The target is a Bacterial toxin 35 domain-containing protein from Bacillota.

Target sequence: MEVKKSNHHWEKLVPDKNWGKIKEMIIDVVQNGADIPYKSVSSRVKMVNGYLVQVTYKKLPDGTIRISDAWVK

Starting nanobody: QVQLVESGGGLVQPGGSLRLSCAASGSGLRLYDVGWYRQAPGEQRESVASMTNGGRTNYADSVKGRFTISRDNAKNTVALQMNSLKPEDTAVYYCHAEVDIRGVLLDYWGQGTQVTVSS

Every structure here is predicted, and every verdict on binding is computed from those structures rather than measured.

## Position 33 in CDR1

We begin with the binder's aspartate 33 to glutamate, and the predicted effect, judged against the starting design, is a large reduction in binding. Asp33 forms a salt bridge with the target's Arg66, while the mutant cannot be placed confidently on the target. Glutamate keeps the charge but adds a methylene, so reach may matter in this arrangement. The starting design remains the running best.

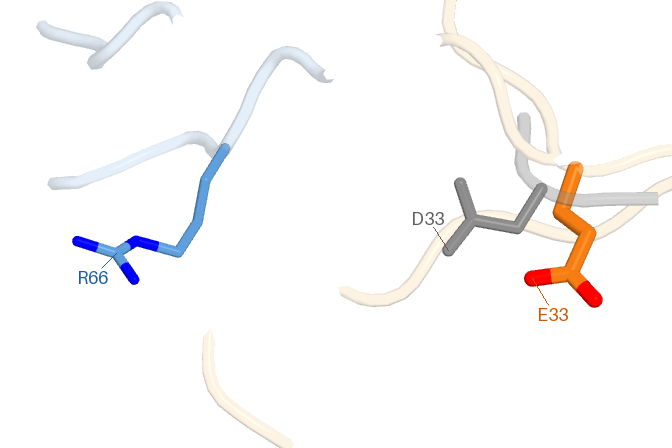
Aspartate 33 to glutamate, with the old side chain in gray, the new one in orange and the target's Arg66 in blue. Only one of the repeated predictions is pictured each time, with dashes for its possible hydrogen bonds; the text goes by what most predictions agree on, which may be fewer bonds.

## Position 101 in CDR3

Next is isoleucine 101 to valine; relative to the running best, predicted binding deteriorates. Ile101 nestles among the target's Trp19, Lys23, Ile26 and Ile67, a largely hydrophobic patch. Valine is one carbon smaller and probably fills that space less well, although the mutant gives us no reliable pose to inspect. We keep isoleucine.

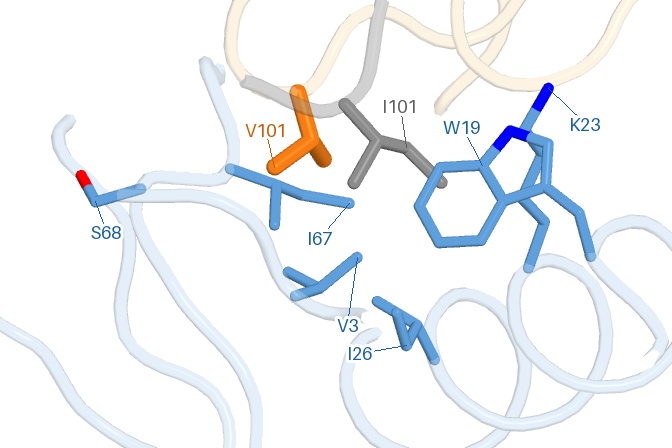
Isoleucine 101 to valine, among target residues including Trp19, Lys23, Ile26 and Ile67.

## Position 31 in CDR1

Leucine 31 to glycine, compared with the running best, is predicted to reduce affinity sharply. Leu31 lies against Ile27, Val30 and Gln31 on a target helix and Ile65 on a target strand. The mutant has no convincing placement. Glycine removes the side chain that spans these two elements and also loosens the backbone, and either could account for the loss.

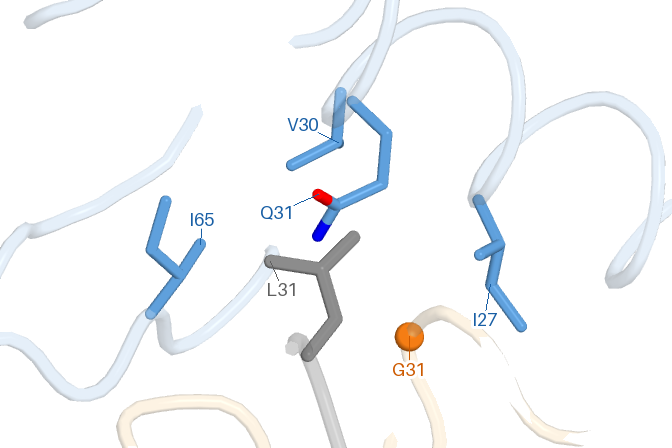
Leucine 31 to glycine, beside the target's Ile27, Val30, Gln31 and Ile65.

## Position 27 in CDR1

The serine 27 to threonine mutant shows essentially unchanged binding in the prediction. Ser27 only grazes the target's Ile27 and Gln31, and threonine makes no consistent contact. At this edge of the interface, exchanging one small hydroxyl side chain for another apparently matters little, and serine stays.

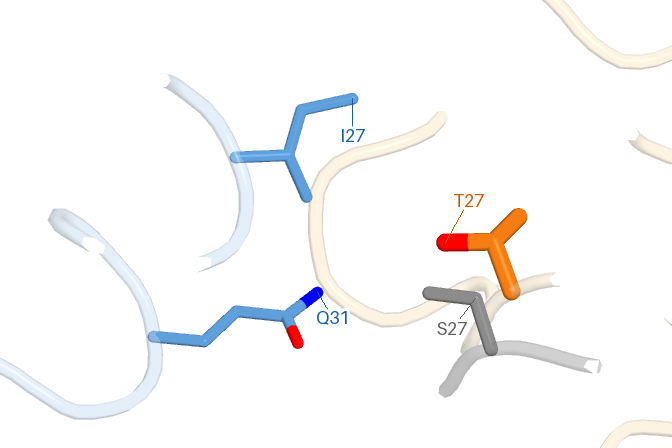
The binder's serine 27 to threonine, near the target's Ile27 and Gln31.

## Position 54 in CDR2

Changing glycine 54 to aspartate seems to hurt predicted binding badly. Gly54 brushes the target's Asp62, Gly63 and Thr64, and the mutant yields no trustworthy pose. A new carboxylate could be repelled by Asp62, or the loop may need glycine's small size and backbone freedom. We cannot separate these possibilities, and we keep glycine.

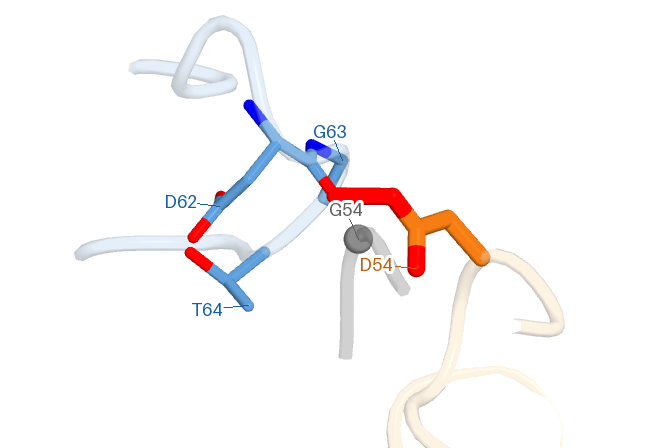
Glycine 54 to aspartate, next to the target's Asp62, Gly63 and Thr64.

## Position 53 in CDR2

With asparagine 53 to leucine, the binder is expected to hold the target far less firmly. Asn53 rests against the target's Thr64 and Ile65 and hydrogen bonds to the Ile65 backbone. The mutant's placement is uncertain. Leucine is similar in size but has no polar group, which suggests that this strand needs a hydrogen-bonding partner as well as a snug fit.

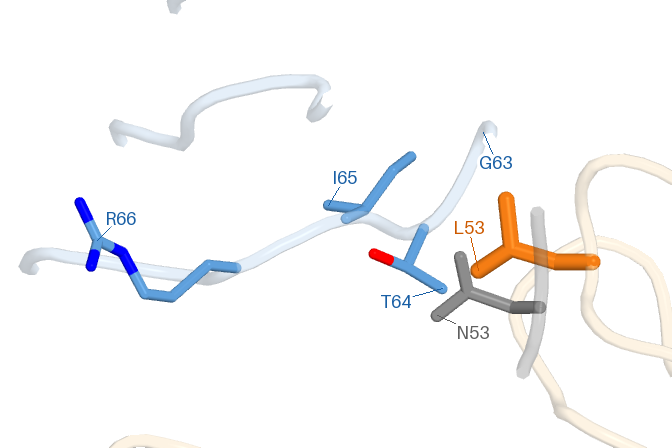
Asparagine 53 to leucine, alongside the target's Gly63, Thr64, Ile65 and Arg66.

## Position 107 in CDR3

The computed effect of aspartate 107 to proline, judged against the running best, is an improvement in binding. Neither residue makes lasting contact with the target. Elsewhere, the binder's Asp100 gains packing and a salt bridge with the target's Arg66, while the binder's Val104 loses contact with the target's Trp19. Proline restricts the backbone, so it may act indirectly by reshaping CDR3. This mutant becomes the running best.

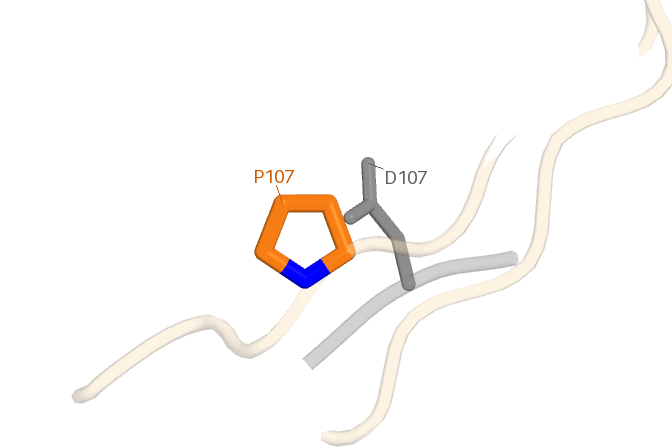
Aspartate 107 to proline, with no target residue close enough to be drawn.

## Position 108 in CDR3

Now take tyrosine 108 to histidine; relative to the running best, modelled binding improves. Tyr108 hydrogen bonds to the target's Lys23, and His108 does the same. An uncharged histidine ring is a reasonable acceptor for lysine, but the contacts do not explain its advantage. We carry His108 forward along with Pro107.

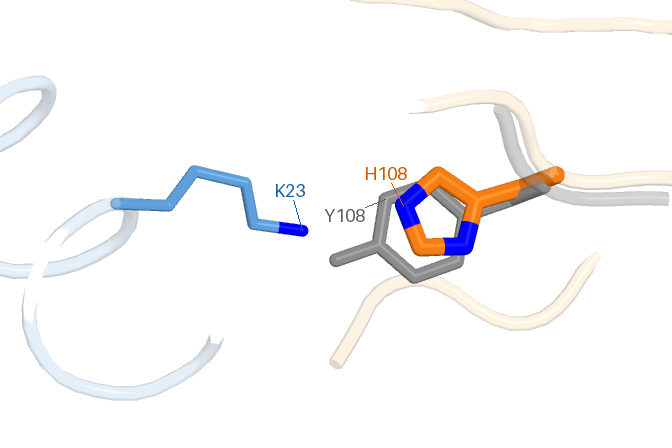
Tyrosine 108 to histidine, beside the target's Lys23.

## Positions 27 and 53

Serine 27 to arginine together with asparagine 53 to tyrosine is predicted to reduce affinity greatly. In the running best, Ser27 only skims the target's Glu24, while Asn53 still bonds to the backbone of the target's Ile65. No dependable pose emerges for the mutant. The earlier leucine result makes position 53 a suspect, but the bulky arginine could also contribute. We take neither mutation.

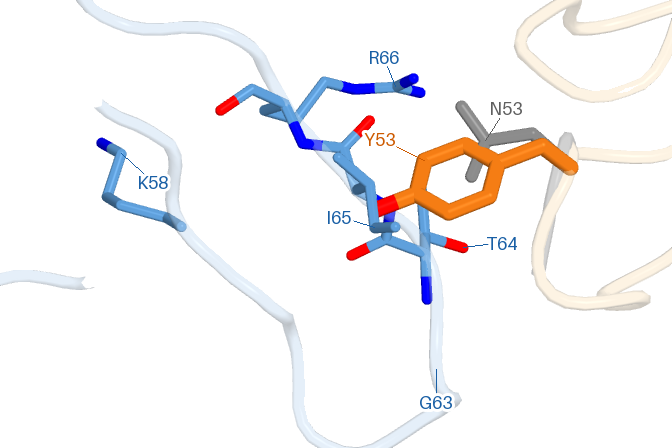
Asparagine 53 to tyrosine, with the mutant laid onto the earlier design's pose near the target's Lys58, Thr64, Ile65 and Arg66.

## An aromatic ring at 101

The isoleucine 101 to phenylalanine mutant shows much weaker predicted binding. The ring keeps isoleucine's target partners and adds Ile27, and the binder's Arg30 picks up contacts with the target's Gln31. However, the binder's Val99 leaves the target's Lys23, and the binder's Arg102 loses its packing with target Val3 and its backbone hydrogen bond with target Ile67. The larger ring may fit only by displacing its neighbours.

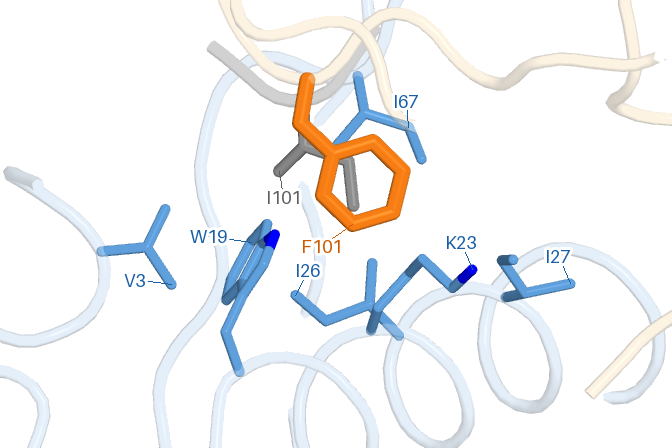
Isoleucine 101 to phenylalanine, among the target's Val3, Trp19, Lys23, Ile26, Ile27 and Ile67.

## Valine at 101 again

We return to isoleucine 101 to valine, now with Pro107 and His108 in place, and predicted binding deteriorates. This time there is a pose to read. Valine still touches the target's Trp19 and Ile67 but no longer packs against Lys23 or Ile26 on the helix. That supports the idea that it is too short for this site.

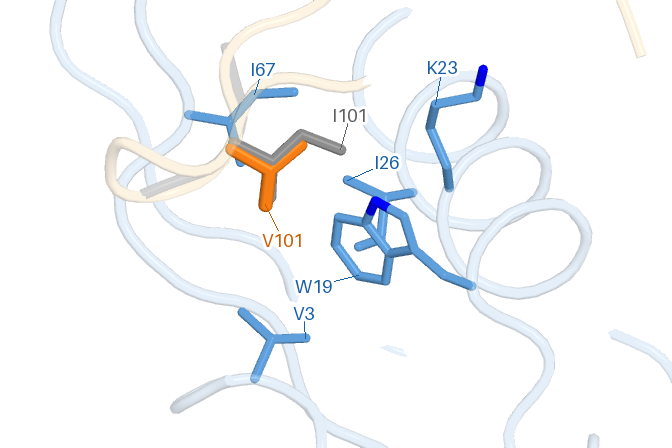
Isoleucine 101 to valine, with the target's Val3, Trp19, Lys23, Ile26 and Ile67.

## Leucine at 101

With isoleucine 101 to leucine, the modelled binder holds the target less firmly than the running best does. Leucine meets the same target residues, yet the binder's Asp100 stops packing against target Arg66, and the binder's Arg102 loses its backbone bond to target Ile67. Since leucine and isoleucine are isomers, the position of the branch probably matters as well as volume. Ile101 stays.

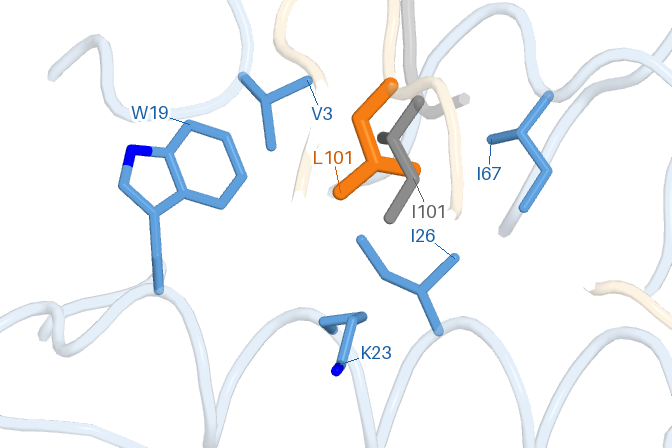
Isoleucine 101 to leucine, surrounded by the target's Val3, Trp19, Lys23, Ile26 and Ile67.

## Positions 30 and 52

The predicted effect of arginine 30 to tyrosine plus threonine 52 to asparagine is a large reduction in binding. In CDR1, Tyr30 leans on the target's Gln31, which Arg30 only grazes. In CDR2, Asn52 keeps threonine's hydrogen bond to the target's Thr64 and adds one to Asp62, but gives up the packing against Thr64.

Meanwhile, the binder's Leu31 trades target Gln31 for Ile67, and the binder's Arg56 is no longer close to the like-charged target Arg66. Several of these changes look favorable, so the contacts do not readily explain the loss, and we cannot assign it to either mutation. Both are left behind.

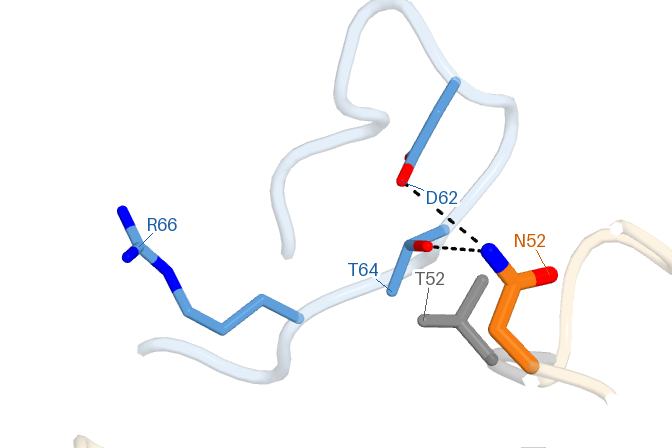
Threonine 52 to asparagine, near the target's Asp62, Thr64 and Arg66.

## Glutamate at 33 again

Aspartate 33 to glutamate, compared with the present running best, is predicted to leave affinity about the same. The salt bridge to the target's Arg66 disappears, Glu33 finds no regular partner, and the binder adopts a different pose. The mutation that is so costly in the starting design is thus tolerated alongside Pro107 and His108, perhaps because the new pose compensates. With no gain, we retain Asp33.

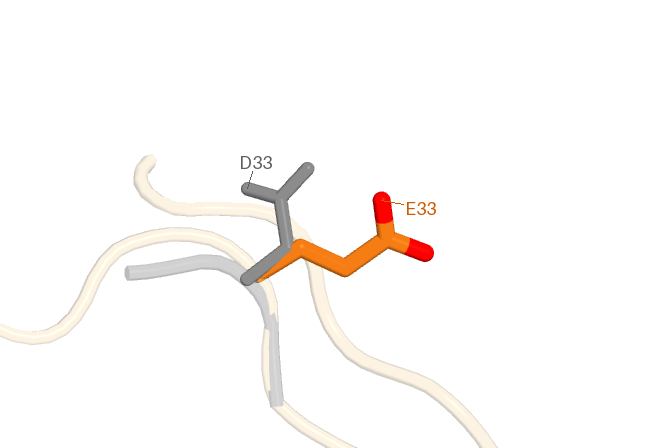
Aspartate 33 to glutamate, with the old binder laid onto the new pose and no target residue near enough to be drawn.

## Positions 54 and 106

Combining glycine 54 to leucine with leucine 106 to glutamine seems to hurt computed binding severely. Gly54 sits just beside the target's Asp62 to Thr64 stretch, and Leu106, in CDR3, covers the target's Trp19 and Lys23. The mutant cannot be positioned reliably. Leucine may crowd CDR2, and a polar amide may be a poor partner for the tryptophan ring, but neither effect is isolated here.

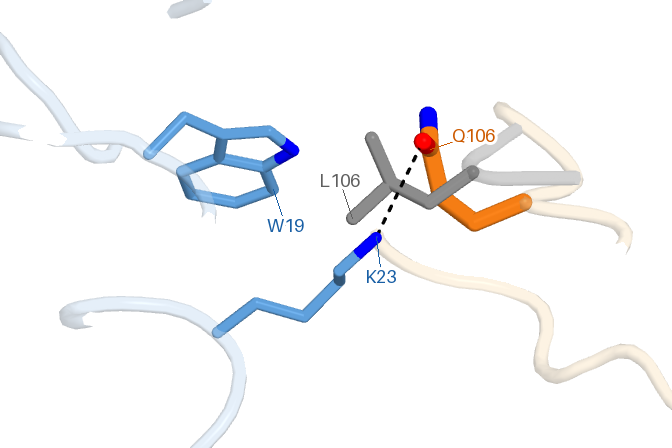
Leucine 106 to glutamine, beside the target's Trp19 and Lys23.

## Position 102 in CDR3

The arginine 102 to tryptophan mutant shows greatly reduced binding in the prediction. Arg102 lies along the target's Glu2, Val3 and Ser68, pairs its backbone with Ile67, and forms a salt bridge with Asp69. Tryptophan contacts the target's Val3, Trp19, Ile26, Asp69 and Ala70 and bonds to the Ser68 backbone.

The salt bridge and the Ile67 bond are gone, as is the packing of the binder's Asp100 against target Arg66. Accommodating such a broad ring may distort the loop, and we set this mutant aside.

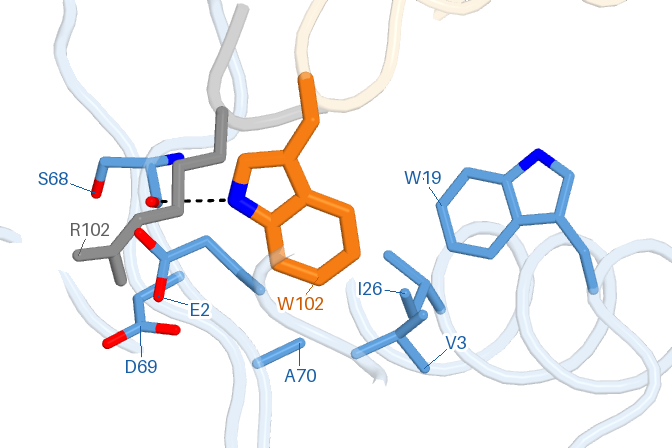
Arginine 102 to tryptophan, among target residues including Val3, Trp19, Ile26, Ser68 and Asp69.

## Positions 102 and 106

Changing arginine 102 to proline and leucine 106 to isoleucine seems to help predicted binding. Pro102 sits against the target's Ile67 and Ser68, giving up arginine's salt bridge, backbone hydrogen bond and packing with target Glu2 and Val3. Ile106 keeps leucine's contacts with the target's Trp19 and Lys23.

Around them, the binder's Gly103 backbone gains a hydrogen bond to target Lys4, and its framework Gln1 gains one to the backbone of target Gly20. The binder's Val99 shifts from target Lys23 to Ile27, and its Ile101 loses contact with target Trp19. Proline may settle the loop into a better-fitting shape, though the credit belongs to the pair. Both mutations join the running best.

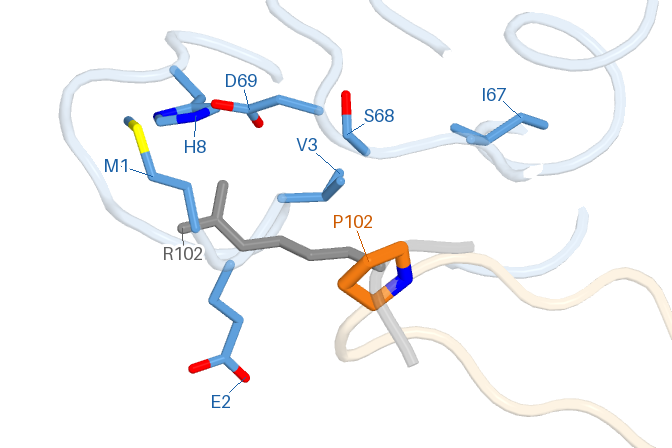
Arginine 102 to proline, with target residues including Glu2, Val3, Ile67, Ser68 and Asp69.

## Positions 33 and 103

With aspartate 33 to tyrosine and glycine 103 to leucine, the binder is predicted to hold the target far less firmly. In the running best, Asp33 pairs with the target's Arg66, and the Gly103 backbone bonds to the target's Lys4. The mutant has no well-defined pose. Tyrosine removes a charge, and leucine may hinder the bend that follows Pro102. Either could be responsible, and we keep neither.

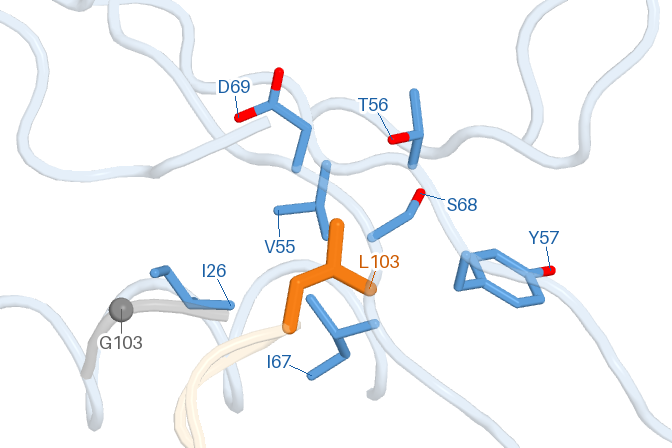
Glycine 103 to leucine, with the mutant laid onto the earlier design's pose near target residues including Ile26, Val55, Tyr57 and Ile67.

## The final design and its target

The overall best design carries arginine 102 to proline, leucine 106 to isoleucine, aspartate 107 to proline and tyrosine 108 to histidine, all in CDR3. It is predicted to bind far better than the starting nanobody, and its interface is modelled with confidence.

Final sequence: QVQLVESGGGLVQPGGSLRLSCAASGSGLRLYDVGWYRQAPGEQRESVASMTNGGRTNYADSVKGRFTISRDNAKNTVALQMNSLKPEDTAVYYCHAEVDIPGVLIPHWGQGTQVTVSS

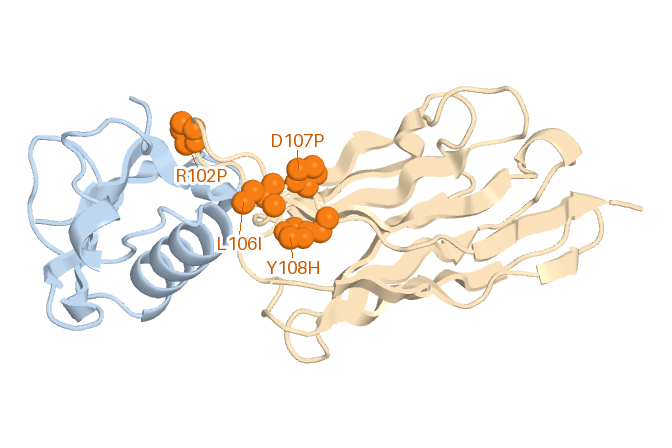
The whole final complex, with the target in pale blue, the binder in pale orange and the side chains that differ from the start as orange spheres.

So what does this target want? The predictions favor well-fitted aliphatic side chains across its helix and neighbouring strand. The binder's Leu31 covers target Ile27, Val30, Gln31 and Ile65, and its Ile106 covers target Trp19 and Lys23. At binder position 101, facing target Lys23, Ile26 and Ile67, isoleucine is preferred over valine, leucine and especially phenylalanine.

Around that core, they favor compact polar partners. The binder's Thr52 and Asn53 hydrogen bond to the target's Thr64 and Ile65 backbone, its Asp33 and Asp100 meet target Arg66, and its His108 meets target Lys23. They also favor proline at binder position 107, and at 102 when it comes with Ile106, plausibly because the shape of CDR3 matters.

The predictions argue against stripping the binder's side chain at 31, replacing Asn53 with leucine, or placing aspartate at 54 or tryptophan at 102. Keeping Gly103 and a hydrophobic residue at 106 looks prudent, though that evidence comes from paired mutations. Above all, they favor side chains that fit with the rest of their loop over larger ones that simply touch more of the target.